An antibody Fv against ribosomal protein bS16

The starting design was an antibody Fv that sat across a helix and the neighbouring strands of its target, bS16, a protein of the small ribosomal subunit in bacteria. The structures and binding effects described here may be plausible, but all were computed and none was measured.

Target sequence: MIRIRLRRTGKKGYPLYRVVVANSPDRRDGRFIETLGSYDPHQDPPRVTINADRAREWLSKGAQPSEAAEKILVRAGVLERKPPVVKKKAARPAASTDSAE

Starting design: VH: QVQLVQSGAEVKKPGSSVKVSCKASGGDFDFQIFSWVRQAPGQGLEWMGGILRIFGMENYAQKFQGRVTITADESTSTAYMELSSLRSEDTAVYYCARGGSTTDGGKIIIRPAMHIWGQGTTVTVSS VL: QSALTQPASVSASPGQSITISCTGTSSDIGRNNLVSWYQQHPGKAPKLLIFDVSKRASGVSHRFSGSKSGNTASLTISGLQAEDEADYYCASYLGNVRQVFGTGTKVTVL

In silico complex, binder last:
Amino acid sequence: MIRIRLRRTGKKGYPLYRVVVANSPDRRDGRFIETLGSYDPHQDPPRVTINADRAREWLSKGAQPSEAAEKILVRAGVLERKPPVVKKKAARPAASTDSAE
Amino acid sequence: QVQLVQSGAEVKKPGSSVKVSCKASGGDFDFQIFSWVRQAPGQGLEWMGGILRIFGMENYAQKFQGRVTITADESTSTAYMELSSLRSEDTAVYYCARGGSTTDGGKIIIRPAMHIWGQGTTVTVSS
Amino acid sequence: QSALTQPASVSASPGQSITISCTGTSSDIGRNNLVSWYQQHPGKAPKLLIFDVSKRASGVSHRFSGSKSGNTASLTISGLQAEDEADYYCASYLGNVRQVFGTGTKVTVL
């Protein structure tokens, strides 16, 4: 299963991040297929860089982004922002009772 | 309209803890740095710590390391600062402040300058 | 991390120009371009004036300008007005969410 996720690298106290494509849900920090982007919090200014064309290609092949990776891809303009999911407790719209004809 | 609304004033005894909330409306909560800044009576501004939620990054001034915890709840757009083992010198106004973020050509730029400030929360520590 | 050094106070008459210094090291000011300035009136939250050394925040008067030379950032207030009487703080972003404030400067309009 192909996933897009964040990978923390660097030293303790000097974190660096990559956005990576990986082939397994249980990977530690070792194996990944491709780096799609990076974040270095010490850059001036701090920035997240994404290779949009490569990200779109992997997404078209069915790669599944993690929650954090998805937010980054949306913010970077690679994915469209999804409307918030409104969850109602067990209650159904009254329309179901109105449609019982 | 971006606003930061903080929880109300608190009176605490030495040795206890305080947790101040900072609810953000508007903006891009996960990609903006939230900072906590305090000001003791008649004193200057003092940076306590900050958080950038998207990467789970937080950091603290050495003076507060071990006593301060900063968290963020994306679902409620609320940042928190908890200060433990309170002393009389912790009497101060506590501010939350927020940076910005912009997008430029496929880059997400994190803008740390604190352009939005909460109203402040007075914490008084007395026996 | 030590606070950035500012003069404790500066005073001048209306219409004059003043400059407030903010001195640090090469790592917090000299090589760092994420320097900001804040104004604080008594009893109020700080307000951002200048960011990225010299850029004015939205709605801030052109009388406020910022610059940096060596390990010193500077805020200049030209055409001093009564409402400019306040405390002023510099700050620098040190990376990895860390920031540091200057010691603060009280500006008095005579």

Residues are numbered sequentially along each chain, without an antibody numbering scheme. The heavy-chain CDR-H1 lay against the target's helix at Lys71 and Arg75. CDR-H2 reached between that helix and the strands, while CDR-H3 ran alongside target residues Pro46 to Val48. The light chain met the target's loops around Pro15 and Pro45. Each step was compared with the baseline, the best design up to that point.

The first step was heavy-chain I108Y, in CDR-H3. Ile108 had packed against the target's Val48, Ile72, Arg75 and Ala76, with a backbone hydrogen bond to Val48. Predicted affinity decreased sharply. The variant could not be placed on the target with confidence; a long aromatic side chain may simply not fit between strand and helix.

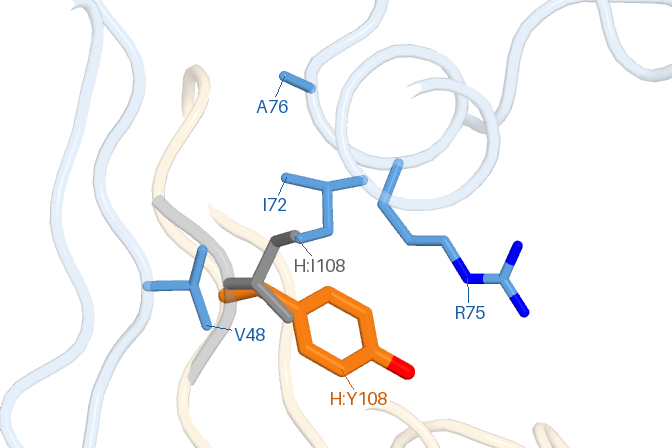
Heavy-chain I108Y with target Val48, Ile72, Arg75 and Ala76; close-ups show the old side chain in gray, the new in orange and target residues in blue. Here and below, any dashes link polar atoms that lie close in one sampled model; the text counts only contacts that most of the models share.

Heavy-chain F31W changed a CDR-H1 phenylalanine that rested on Lys71, Ile72 and Arg75 of the target's helix. It came out behind in the prediction. Tryptophan kept Ile72 and Arg75 but traded Lys71 for Val48, suggesting that the larger ring sat differently and matched the helix less well.

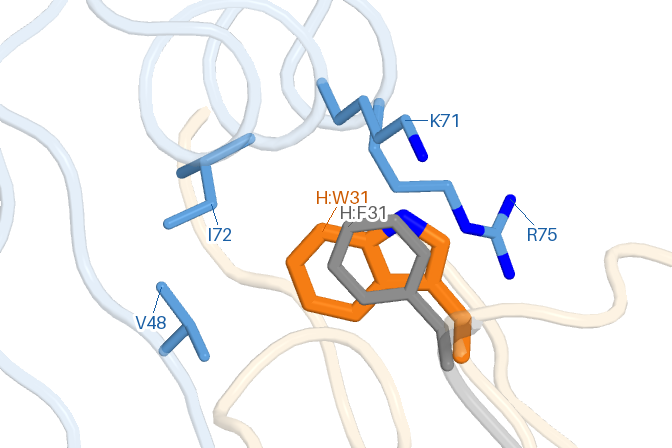
Heavy-chain F31W with target Val48, Lys71, Ile72 and Arg75.

Next came heavy-chain P112N, at a CDR-H3 proline that lay against the target's Pro46. Predicted affinity was essentially unchanged, and the baseline stayed. Asparagine only grazed Pro46, and heavy-chain Ile110 shifted its packing from Pro46 to the target's Tyr39, which may have offset the loss.

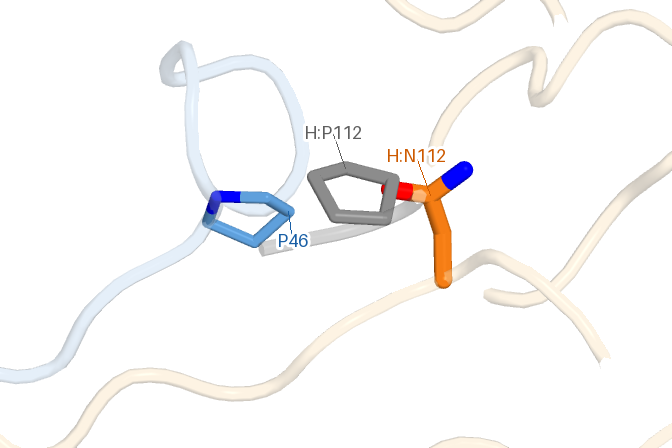
Heavy-chain P112N with target Pro46.

Light-chain N96L replaced a CDR-L3 asparagine that touched the target's Pro15. The prediction put it about level with the baseline, and it was not kept. Leucine reached Pro41 and His42 as well, but heavy-chain Leu52 lost the target's Tyr39, so the gains and losses perhaps cancelled.

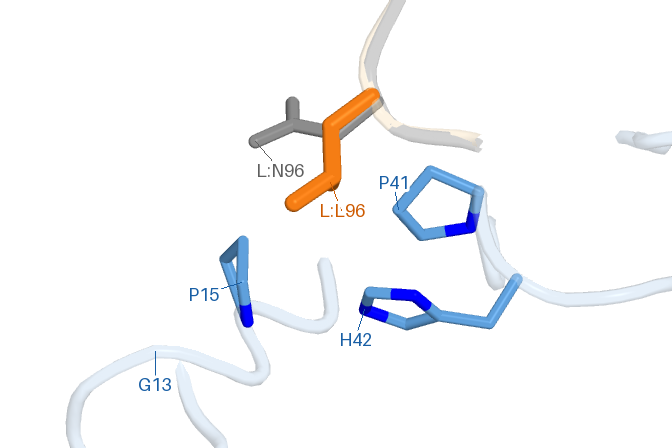
Light-chain N96L with target Pro15, Pro41 and His42, the old binder overlaid on the new pose.

In CDR-H2, heavy-chain F55W altered a phenylalanine nestled among the target's Leu6, Tyr17, Tyr39, Val48 and Ile72. Predicted affinity decreased. Tryptophan touched the same residues, so the contacts do not explain the drop, though its bulk may have strained this hydrophobic pocket.

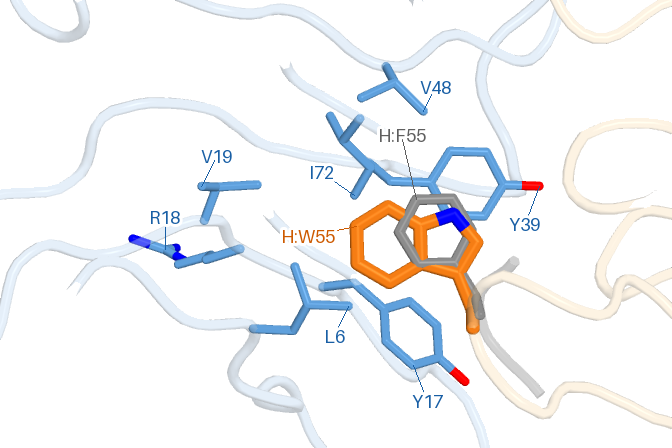
Heavy-chain F55W with target Leu6, Tyr17, Tyr39, Val48 and Ile72.

The following step combined heavy-chain F31Y with light-chain N96I. Phe31 had lain on the target's Lys71, Ile72 and Arg75, and Asn96 on its Pro15. The pair came out far behind in the prediction. No reliable pose emerged, and this step alone could not say which mutation was responsible.

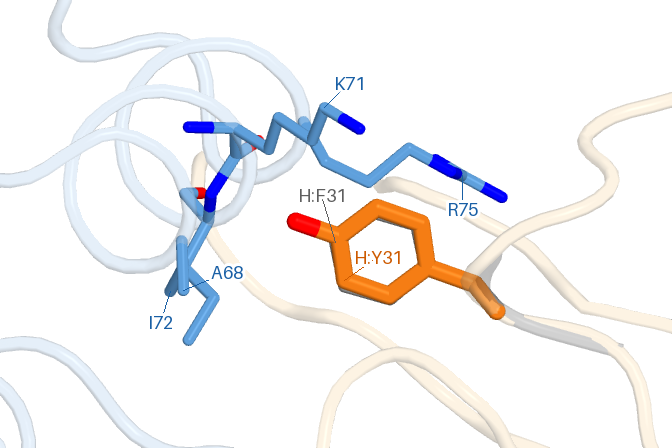
Heavy-chain F31Y with target Ala68, Lys71, Ile72 and Arg75, the variant overlaid on the earlier pose.

Heavy-chain F31Y was then made alone, at the same contact with the target's helix. Predicted affinity decreased steeply, again without a trustworthy pose. The tyrosine was therefore enough to account for the previous result, leaving the effect of N96I unknown. Size alone seems an unlikely cause, since tryptophan did less harm; the added hydroxyl may have been buried without a partner.

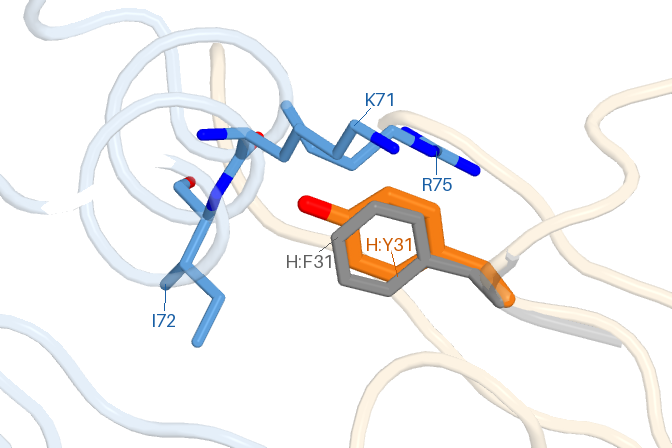
Heavy-chain F31Y with target Lys71, Ile72 and Arg75, the variant overlaid on the earlier pose.

Heavy-chain I109K put a lysine in CDR-H3 where isoleucine had packed against the target's Pro45 and Arg47. This variant fell behind in the prediction. Lysine only brushed Pro45, Pro46 and Arg47, and heavy-chain Pro112 lost its contact with Pro46. A positive charge beside an arginine was probably a poor exchange for nonpolar packing.

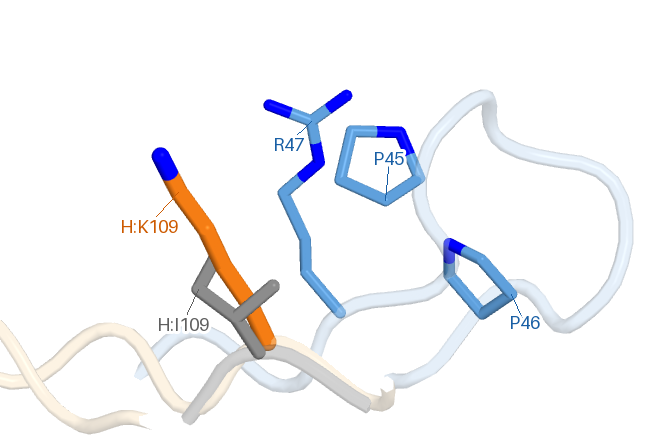
Heavy-chain I109K with target Pro45, Pro46 and Arg47.

Heavy-chain I108M returned to the isoleucine between the target's Val48 and the helix residues Ile72, Arg75 and Ala76. A large decrease in predicted affinity followed, and the binding pose was uncertain. Methionine is hydrophobic too, so the site seemed to need more than that, perhaps the compact, branched shape that also suits a strand-like backbone.

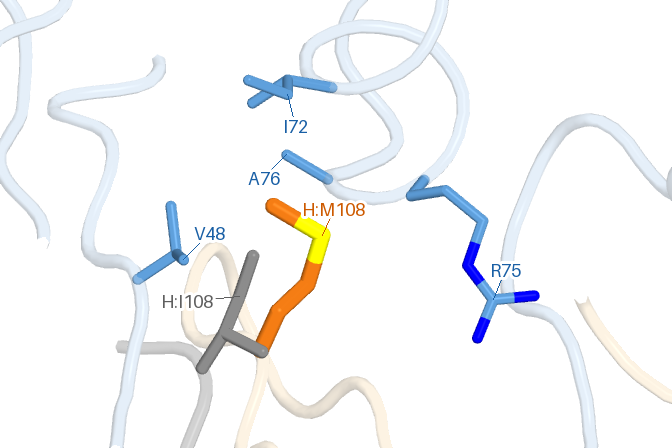
Heavy-chain I108M with target Val48, Ile72, Arg75 and Ala76.

With heavy-chain F31I, a branched aliphatic side chain replaced the ring lying on the target's Lys71, Ile72 and Arg75. The prediction placed it far behind, with no dependable pose. Isoleucine presumably lacked the reach and flat face needed to cover the long stems of the lysine and arginine.

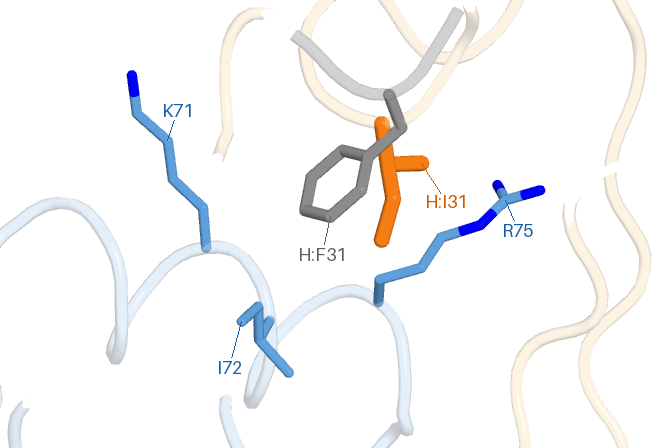
Heavy-chain F31I with target Lys71, Ile72 and Arg75.

Heavy-chain I108K introduced a charge where isoleucine had met the target's Val48, Ile72, Arg75 and Ala76. Predicted affinity decreased greatly, and the complex could not be modelled confidently. Like tyrosine and methionine, lysine probably had the wrong shape, and it would also have brought a positive charge into nonpolar surroundings near Arg75.

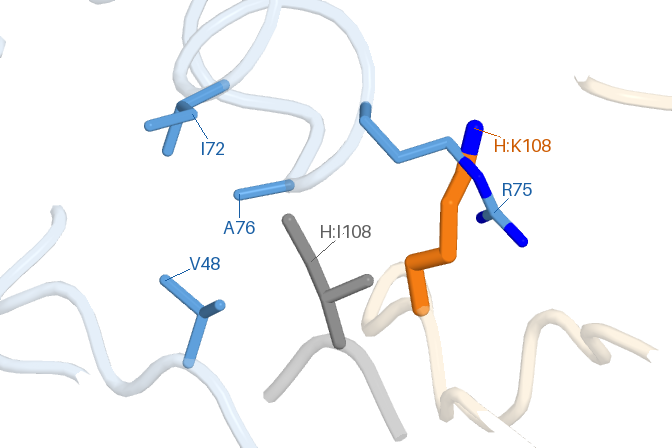
Heavy-chain I108K with target Val48, Ile72, Arg75 and Ala76, the variant overlaid on the earlier pose.

Over in CDR-L1, light-chain L34W enlarged a leucine that rested on the target's loop at Asp44, Pro45 and Pro46. It came out behind in the prediction. Tryptophan added His42, Gln43 and a hydrogen bond to Asp44, but gave up Pro45. Heavy-chain Ile110 gained the target's Tyr39, while heavy-chain Pro112 lost Pro46. The new contacts apparently did not repay the disturbed packing on the target's prolines.

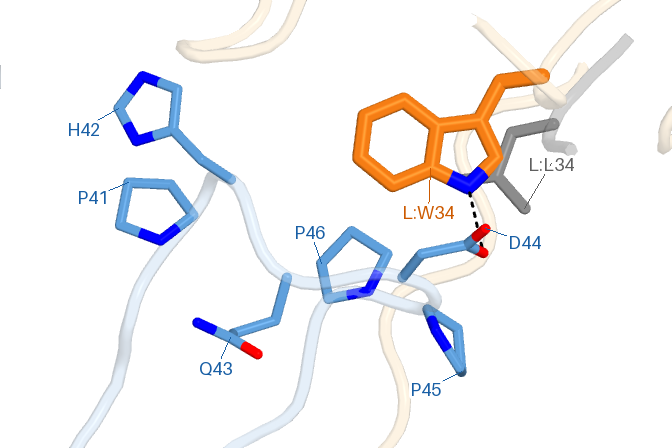
Light-chain L34W with target His42, Gln43, Asp44, Pro45 and Pro46.

Heavy-chain F31K exchanged the ring on the target's Lys71, Ile72 and Arg75 for a flexible, charged side chain. Here predicted affinity decreased heavily, and no pose was convincing. Repulsion from the two basic residues was plausible, but uncharged replacements had also fared badly, so losing phenylalanine's fit was the likely common cause.

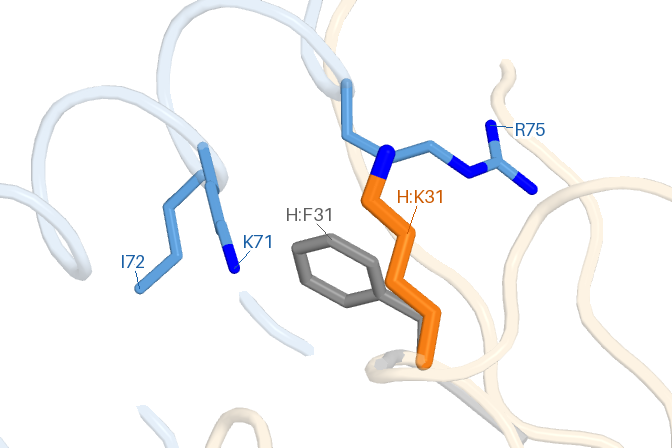
Heavy-chain F31K with target Lys71, Ile72 and Arg75, the variant overlaid on the earlier pose.

Heavy-chain F55L put a smaller residue where phenylalanine had touched the target's Leu6, Tyr17, Tyr39, Val48 and Ile72. Predicted affinity decreased. Leucine retained only the two tyrosines, while heavy-chain Leu52 lost Tyr39 and heavy-chain Met57 lost the target's Pro41. Taken with the tryptophan result, this suggested a pocket sized for phenylalanine.

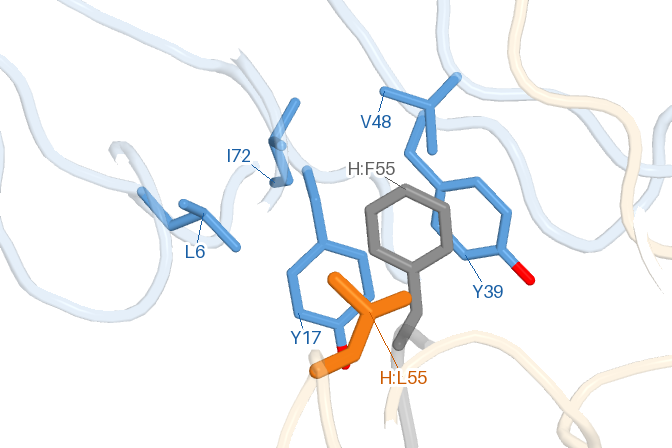
Heavy-chain F55L with target Leu6, Tyr17, Tyr39, Val48 and Ile72.

Another step paired heavy-chain T102G, in CDR-H3, with light-chain N32K, in CDR-L1. Thr102 had only skimmed the target's Arg75, and Asn32 had made no lasting contact. The pair came out ahead in the prediction and became the baseline. The Gly102 backbone hydrogen-bonded to Arg75, while heavy-chain Ser101 lost a hydrogen bond to it. Lys32 lightly touched the target's Asp44, and light-chain Tyr93 gained a hydrogen bond to the backbone of target Pro41. Added loop freedom or charge attraction could have helped, but neither mutation was tested alone.

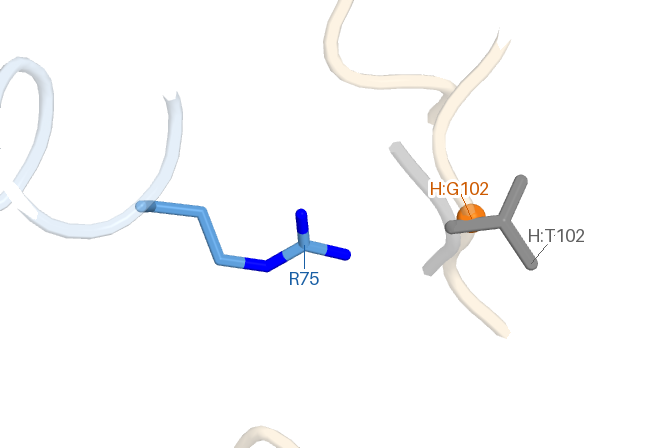
Heavy-chain T102G with target Arg75.

On that baseline, heavy-chain R53G removed a CDR-H2 arginine that sat close to the target's Lys71. Predicted affinity increased, and the mutation was carried forward. Glycine made no persistent contact, so relief of repulsion between like charges was the likely benefit. Hydrogen bonds to the target's Arg75 also shifted, with heavy-chain Ser101 regaining one and heavy-chain Gly102 and Thr103 each losing one, while heavy-chain Ile108 picked up packing on target Ile72.

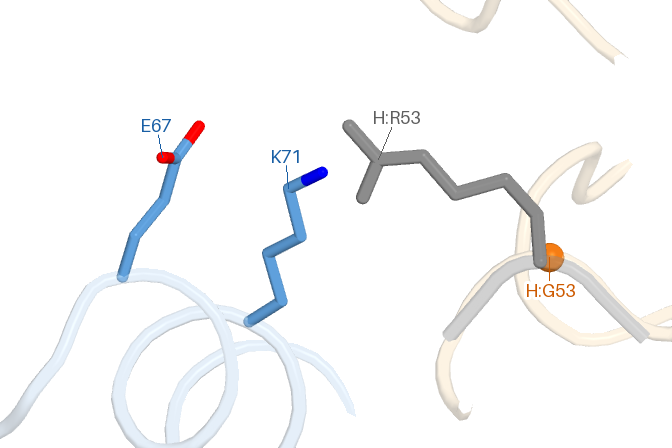
Heavy-chain R53G with target Glu67 and Lys71.

Heavy-chain G106Y added a ring to CDR-H3, where glycine had formed a backbone hydrogen bond with the target's Ile50. The variant came out ahead in the prediction and took over as the baseline. Tyrosine packed against Ala52 and Arg56 on another target helix and hydrogen-bonded to Arg56. Covering this fresh surface probably outweighed the loss of the backbone bond.

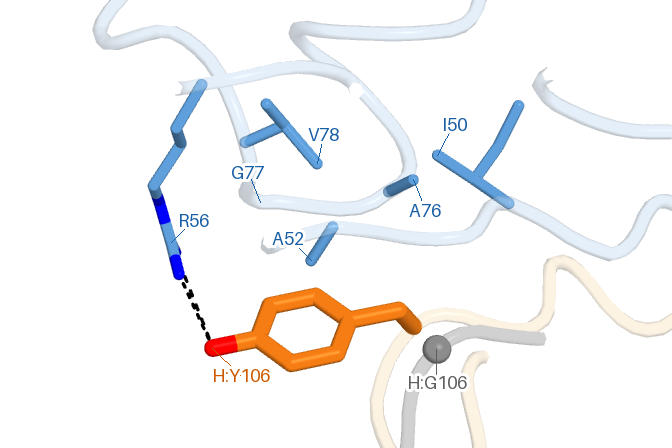
Heavy-chain G106Y with target Ile50, Ala52 and Arg56.

Heavy-chain P112H revisited the proline lying against the target's Pro46. Predicted affinity decreased, so the baseline stood. Histidine found no stable contact, and heavy-chain Ile110 moved from Pro46 to the target's Tyr39. Asparagine had caused that same shift without a penalty, so the difference may have lain in further losses: the hydrogen bonds from the heavy-chain Phe55 backbone to target Tyr17 and from heavy-chain Ser101 to target Arg75.

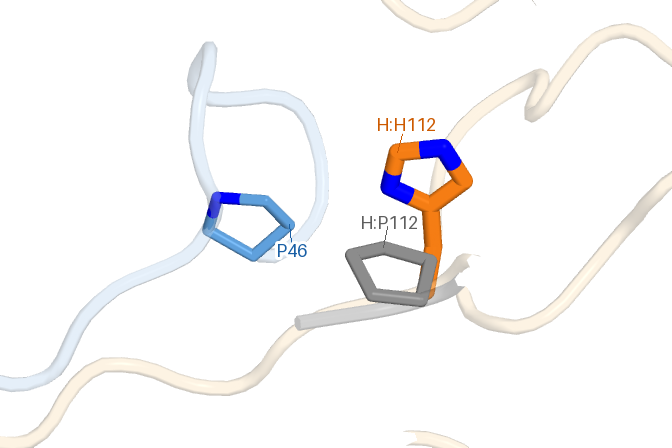
Heavy-chain P112H with target Pro46.

The best design overall carried heavy-chain R53G, T102G and G106Y together with light-chain N32K. It came out far ahead of the starting design in the prediction, and its interface was modelled with confidence.

Final design: VH: QVQLVQSGAEVKKPGSSVKVSCKASGGDFDFQIFSWVRQAPGQGLEWMGGILGIFGMENYAQKFQGRVTITADESTSTAYMELSSLRSEDTAVYYCARGGSGTDGYKIIIRPAMHIWGQGTTVTVSS VL: QSALTQPASVSASPGQSITISCTGTSSDIGRKNLVSWYQQHPGKAPKLLIFDVSKRASGVSHRFSGSKSGNTASLTISGLQAEDEADYYCASYLGNVRQVFGTGTKVTVL

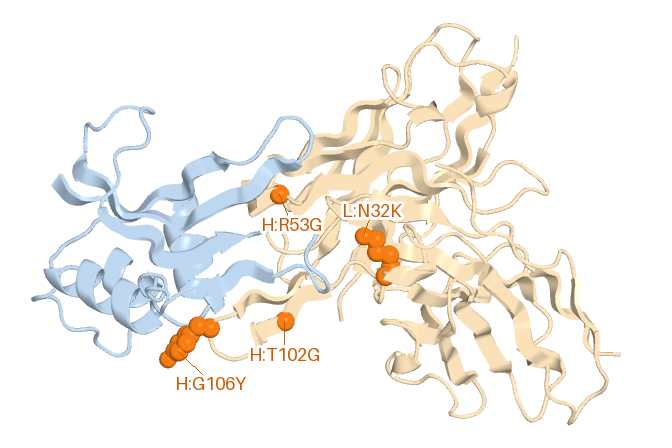
The final complex, with the target in pale blue, the binder in pale orange and side chains that differ from the start as orange spheres.

Against this target, the predictions favored a closely fitted hydrophobic core of three heavy-chain residues: Phe31 flat on the target's Lys71, Ile72 and Arg75, Phe55 in the pocket around Tyr17 and Tyr39, and Ile108 between Val48 and the helix. Every replacement tried at these positions lowered predicted affinity. Beside the core, heavy-chain Ile109 and light-chain Leu34 were preferred on the target's proline-rich loop, while heavy-chain position 112 tolerated asparagine and light-chain position 96 tolerated leucine.

Around the edges, the predictions favored tyrosine at heavy-chain position 106, reaching the target's Ala52 and Arg56, and glycine over arginine at heavy-chain position 53. Heavy-chain Gly102 and light-chain Lys32 were supported only as a pair. Heavy-chain Asp28, Asp30 and Glu74 formed salt bridges with the target's basic helix, though they were never varied. The things to avoid, on these predictions, were new positive charges near the target's Lys71, Arg75 or Arg47, and larger or differently shaped side chains where the packing was already close.